# Tuning a nanobody against phosphoribosyl-AMP cyclohydrolase

The target, phosphoribosyl-AMP cyclohydrolase: MEKLQLDELDFSKHNGLIPVVALSSETGEVLMQAYANLEALKLTQSSGYAHYWSRSRGKLWKKGETSGNLQKIEKILVDCDADALVYQVLQKGPVCHTGEGSCFYRELVKDLT

The starting nanobody, numbered sequentially along the chain: EVQLVESGGGLVQPGGSLRLSCTASGMDITDDVVGWYRQAPGNQRELAATIVSSGYTLYADSVKGRFTISRDKNTVYLQMNSLKPEDTAVYYCHLLYLTSGGRVREYWGQGTQVTVSS

Computed backbone of the complex, before any changes:
Amino acid sequence: MEKLQLDELDFSKHNGLIPVVALSSETGEVLMQAYANLEALKLTQSSGYAHYWSRSRGKLWKKGETSGNLQKIEKILVDCDADALVYQVLQKGPVCHTGEGSCFYRELVKDLT
Amino acid sequence: EVQLVESGGGLVQPGGSLRLSCTASGMDITDDVVGWYRQAPGNQRELAATIVSSGYTLYADSVKGRFTISRDKNTVYLQMNSLKPEDTAVYYCHLLYLTSGGRVREYWGQGTQVTVSS
Repeated sequence: MEKLQLDELDFSKHNGLIPVVALSSETGEVLMQAYANLEALKLTQSSGYAHYWSRSRGKLWKKGETSGNLQKIEKILVDCDADALVYQVLQKGPVCHTGEGSCFYRELVKDLT
Repeated sequence: EVQLVESGGGLVQPGGSLRLSCTASGMDITDDVVGWYRQAPGNQRELAATIVSSGYTLYADSVKGRFTISRDKNTVYLQMNSLKPEDTAVYYCHLLYLTSGGRVREYWGQGTQVTVSS
């Protein structure tokens, strides 16, 4: 199994950010999508809990810090270009601020005509 | 060329205090992660404390409440209180930063010895 060091990641495509998908390690369900900067990723790696960077607020945040609905890191997967990540997490409680178990609870309609 | 220079190590009695300093030279450091790792003989190097540019801190469980990391521009500090013999190690300053081209750079200091012994 190939392992990557943190300095092999490519943050160039989103101005110092890397997109992250959170995936349930228990169910395989996609939970949410967000971004991490270097600081957020290092804190995630070092603490074992998911940290992200809010583009809109310009700040780092620990997922679930206030609610208690933490995301414990089981594994961090890296894509083939080293420019996107999957956090495989043990999710405590709801993921979405709406109370849903996943932020992906709506479906875009198909064009059937 | 970035260089990290640690200072403040030494011999101290159990219960004593030391303050480590790490000064970066050779470039201005902005958007970065700075920390202290330690390595006792026969062990792997382990994180003791880290601080990000936004001020968020993280401590190993073994040092929580006794160690305080802080920073002042190009210098990072580790205040070590209530020192124990098991804190004996070489302490390394560690810097991660992101270049304008999106590359991660990593630097280590030379290490400073901390010995806690009566």

All structures and binding outcomes here were computed, and none was measured.

## CDR3 and the edge of CDR2

Once G to F at position 102 was introduced, the nanobody became a tighter binder in the prediction. In CDR3, G102 had offered only a backbone hydrogen bond to target F11. The phenylalanine gave up that bond but lay against target F11, S12, N15 and G16, and covering this loop with a broad ring probably explained the gain.

Other contacts shifted too. Binder Y37 moved its hydrogen bond from target K42 to S46, binder L47 settled against S46, and binder E106 formed a salt bridge with K42. Binder V33 lost touch with K42, as did binder L98 with target G16. This mutant became the template, the design on which further substitutions were made.

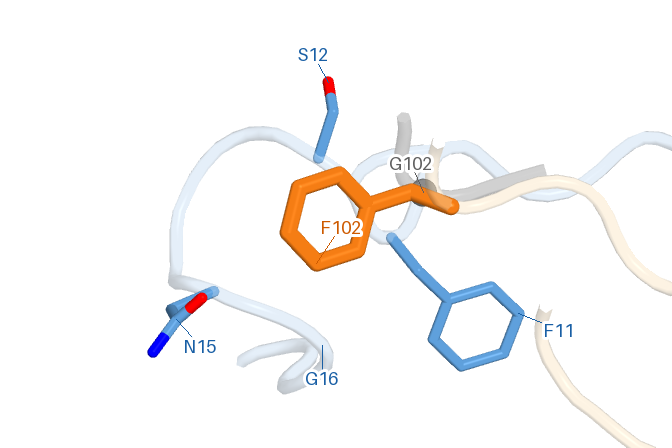
G to F at position 102 beside target F11, S12, N15 and G16, with the old residue in gray, the new one in orange and the target's residues in blue. Dashes in these pictures mark polar contacts in a single prediction; the text counts only contacts that most of the models share.

With Y to R at position 56, the predicted interface was likely worse than the template's. This CDR2 tyrosine had rested on target L43 and L60 and hydrogen-bonded to E65. Arginine still reached both leucines and made a salt bridge with E65, but three contacts elsewhere disappeared: binder Y37 and L47 with target S46, and binder V104 with target L38. Y37 returned to target K42. The new charge pair apparently could not replace a rigid ring lying on two leucines, and the template kept its tyrosine.

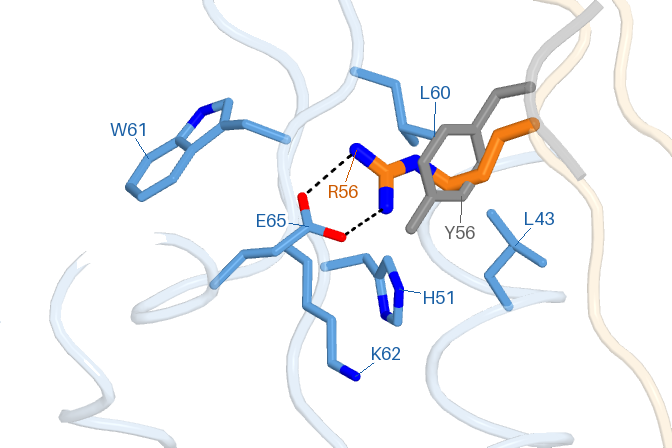
Y to R at position 56, with target L43, L60, K62 and E65.

As far as predicted binding went, V to A at position 104 was about neutral. The CDR3 valine had touched target D7, F11 and L38, whereas alanine touched L6 and L38. Nearby, binder F102 gained a backbone hydrogen bond with target F11, and binder R103 leaned on target L9 and bonded to the backbone of E8. These additions may have offset the smaller side chain. With no clear gain, valine stayed.

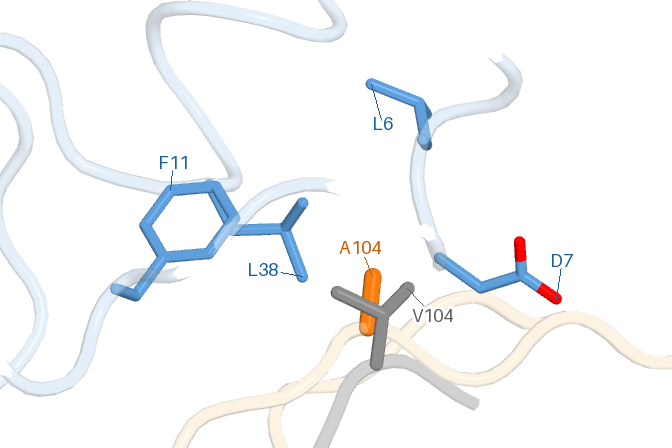
V to A at position 104, with target L6, D7, F11 and L38.

## Around target K42

For V to L at position 33, the model expected binding to rise sharply. In the template, this CDR1 valine reached only target E39, while the longer leucine reached both E39 and K42 on the same helix. Glutamate and lysine have charged tips, but their stems are hydrocarbon, and the leucine probably filled space against those stems. The mutant became the new template, carrying L33 and F102.

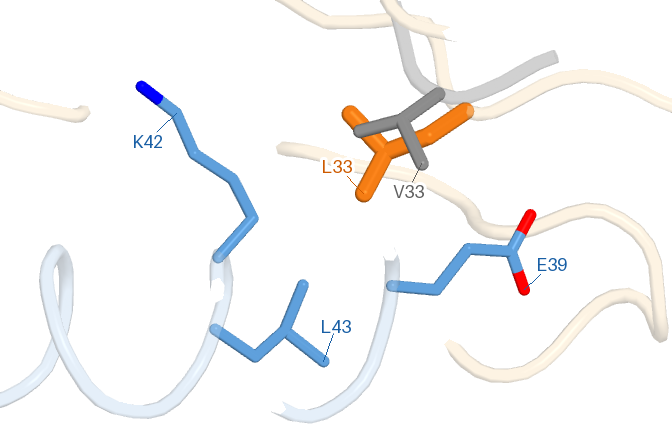
V to L at position 33, with target E39, K42 and L43.

Once H to F at position 94 was introduced, the nanobody became a weaker predicted binder. Both rings, at the base of CDR3, sat against target K42, so the contacts did not explain the drop. Histidine's smaller, polar ring may have suited the neighborhood of a lysine better. H94 was retained.

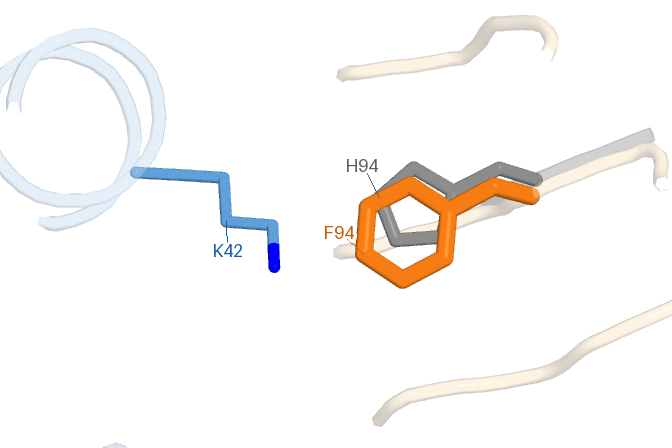
H to F at position 94, with target K42.

## CDR2 against the E39 helix

The predicted interface for V to K at position 52 was likely far worse than that of the template. The valine had nestled against target E39 and L43. Lysine might have paired with the glutamate, but it only grazed E39 and target W53. Binder S53 lost both of its hydrogen bonds to E39, and binder Y56 lost its bond to target E65, against a single new contact between binder L33 and target L43. The long side chain seemed to unsettle CDR2, and it was dropped.

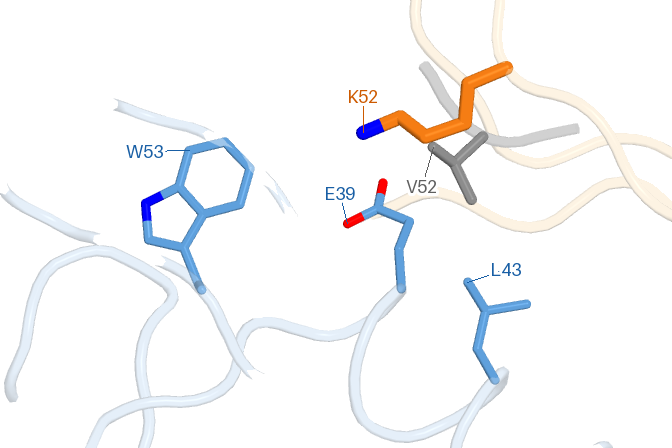
V to K at position 52, with target E39, L43 and W53.

As for modelled binding, V to E at position 52 was detrimental. The glutamate traded valine's snug fit on target E39 and L43 for a contact with L60, and it put a negative charge close to that of E39. Binder L33 again picked up target L43, while binder L96 lost target L6. Repulsion may have contributed, but since both charges had fared badly, the simpler inference was that the site favored a compact, nonpolar residue. Valine remained.

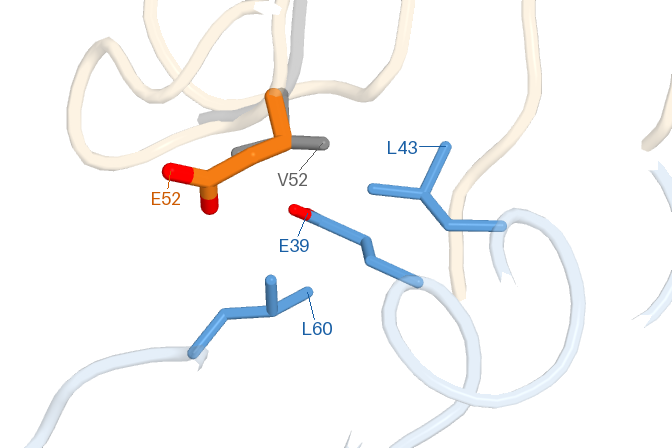
V to E at position 52, with target E39, L43 and L60.

## The hydrophobic face of CDR3

For F to I at position 102, the model expected binding to fall steeply. Of the four target residues under the phenylalanine, F11, S12, N15 and G16, isoleucine reached only S12. Being hydrophobic was evidently not enough, and a short, branched side chain seemed unable to span the loop as a flat ring did. The template kept F102.

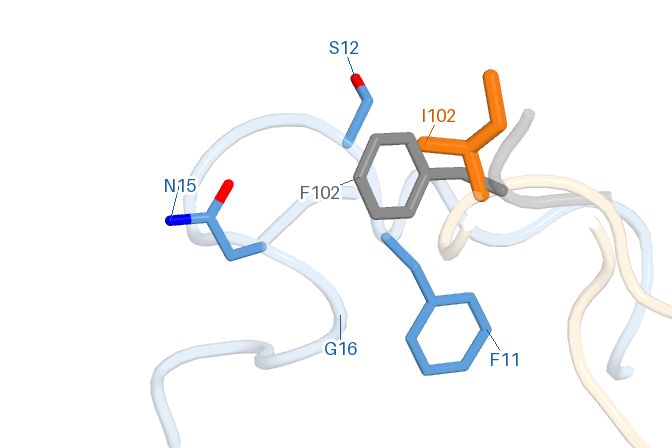
F to I at position 102, with target F11, S12, N15 and G16.

Once L to V at position 98 was introduced, the nanobody was predicted to be a much weaker binder. The leucine had pressed against target F11 and L38, two nonpolar residues. Valine, one carbon shorter, lost F11 and scarcely met L38. The chemistry was similar, so the loss probably came down to reach, and L98 stayed.

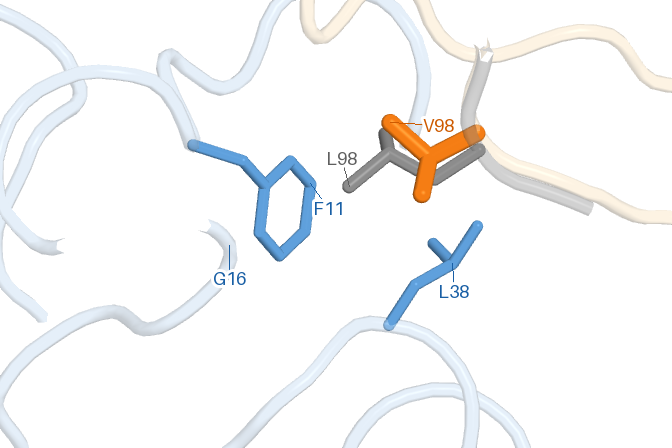
L to V at position 98, with target F11, G16 and L38.

With L to R at position 96, the computed interface was likely far worse than the template's. The leucine had sat among target L6, L38 and K42. The model could not place the arginine mutant on the target with confidence, so there were no reliable new contacts to compare. A charged group would plausibly be costly to bury beside two leucines, and the substitution was discarded.

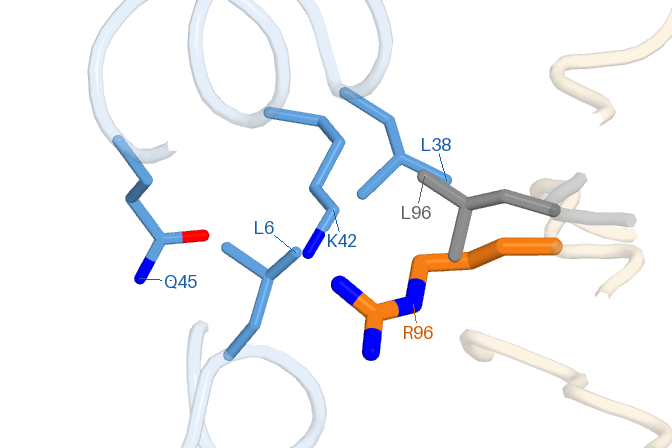
L to R at position 96, with target L6, L38, K42 and Q45.

## Beside target E39

As far as predicted binding went, D to H at position 32 was beneficial. Both the old and the new CDR1 side chain only brushed target E39, so direct contacts did not account for the improvement. One plausible reason was the removal of a negative charge near that glutamate. The mutant became the template, now with H32, L33 and F102.

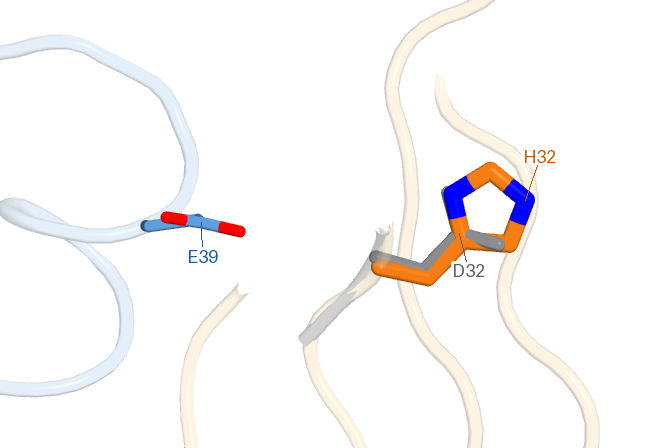
D to H at position 32, with target E39.

For V to F at position 52, the model expected a large fall in binding. Phenylalanine touched target E39 and L43, just as valine had, but its neighbors suffered. Binder L33 lost target K42, and binder Y56 came off both L43 and L60, while the only addition was binder V104 on target L6. The ring probably wedged the surfaces apart. Lysine, glutamate and phenylalanine were all larger than valine, which pointed to limited room here, and V52 was kept.

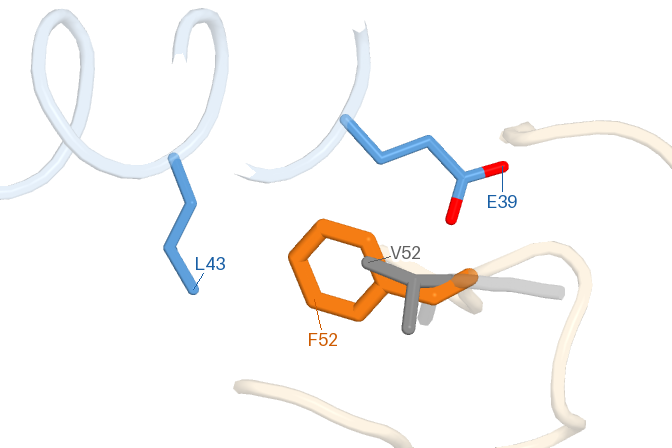
V to F at position 52, with target E39 and L43.

## CDR3 at the F11 loop and the helices

Once F to Y at position 102 was introduced, the nanobody was neither a clearly tighter nor a clearly weaker binder in the model. Tyrosine covered the same target residues, F11, S12, N15 and G16, and its hydroxyl added no new bond. Set beside glycine and isoleucine, this suggested that the aromatic ring was what counted. The template was left unchanged.

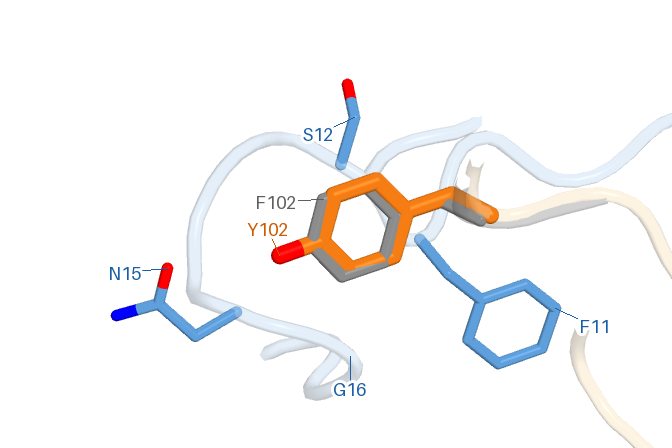
F to Y at position 102, with target F11, S12, N15 and G16.

The predicted interface for L to D at position 96 was likely much worse than that of the template. Aspartate stayed against target K42 and formed a salt bridge with it, but gave up leucine's contacts with L6 and L38. Binder L98 also lost target L38, and binder Y37 and L47 lost target S46. As with arginine, a charge seemed a poor replacement for hydrophobic packing, even with a partner available. L96 stayed.

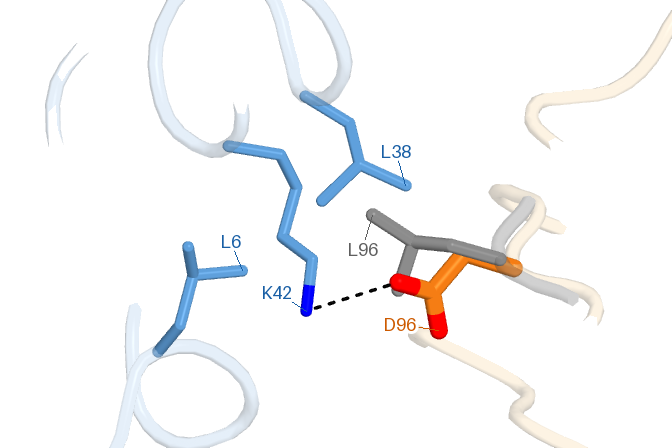
L to D at position 96, with target L6, L38 and K42.

## CDR1 and CDR2 at target E39

For modelled binding, H to S at position 32 was roughly neutral. Serine, like histidine, made only glancing contact with target E39. That such different side chains performed alike supported the idea that the earlier gain came from removing aspartate. The template retained H32.

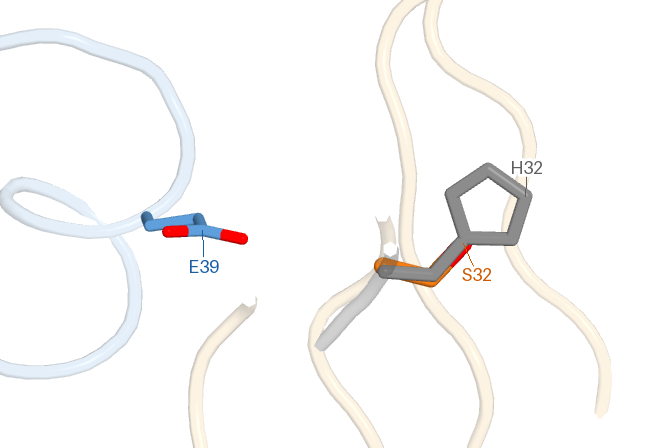
H to S at position 32, with target E39.

For S to F at position 53, the model expected binding to fall. This CDR2 serine had held target E39 with two hydrogen bonds, one from its backbone and one from its hydroxyl. Phenylalanine preserved only the backbone bond and gained no packing in return, which probably explained the loss. Serine was kept.

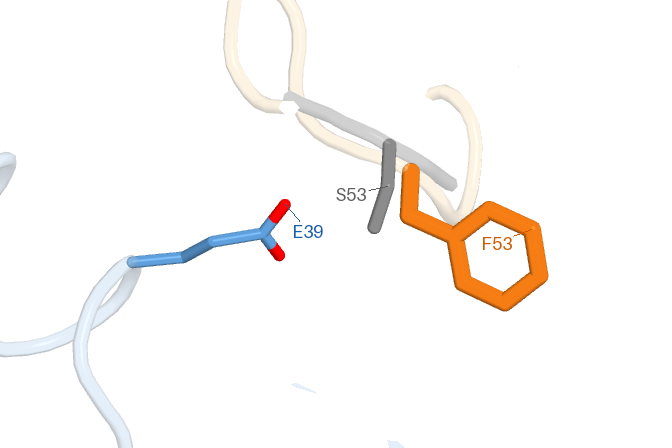
S to F at position 53, with target E39.

## The interface as a whole

The best design carried three substitutions: D to H at position 32, V to L at position 33 and G to F at position 102. It was predicted to bind far better than the starting nanobody, and its interface was modelled with confidence.

Its sequence: EVQLVESGGGLVQPGGSLRLSCTASGMDITDHLVGWYRQAPGNQRELAATIVSSGYTLYADSVKGRFTISRDKNTVYLQMNSLKPEDTAVYYCHLLYLTSGFRVREYWGQGTQVTVSS

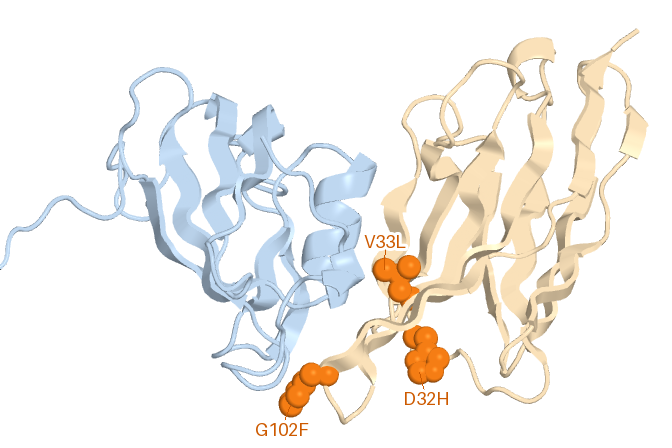
The whole final complex, with the target in pale blue, the binder in pale orange and the side chains that differ from the start as orange spheres.

In CDR3, the predictions favored hydrophobic side chains with enough reach: leucines at binder positions 96 and 98 against the patch formed by target L6, F11 and L38, and an aromatic ring, F or Y, at 102 across the target's F11 to G16 loop. Position 104 was more forgiving and accepted valine or alanine.

Along the target helix bearing E39, K42 and L43, they favored leucine at binder position 33, a compact valine at 52 and a hydrogen-bonding serine at 53. Tyrosine was preferred at 56, where it joined target L43, L60 and E65, and histidine at 94. At 32, either histidine or serine served in place of aspartate.

The predictions argued against charge at binder position 96, larger side chains at 52, shorter ones at 98 or 102, and phenylalanine at 53 or 94. Trading a well-fitted side chain for a salt bridge, at 56 or 96, did not pay in the model.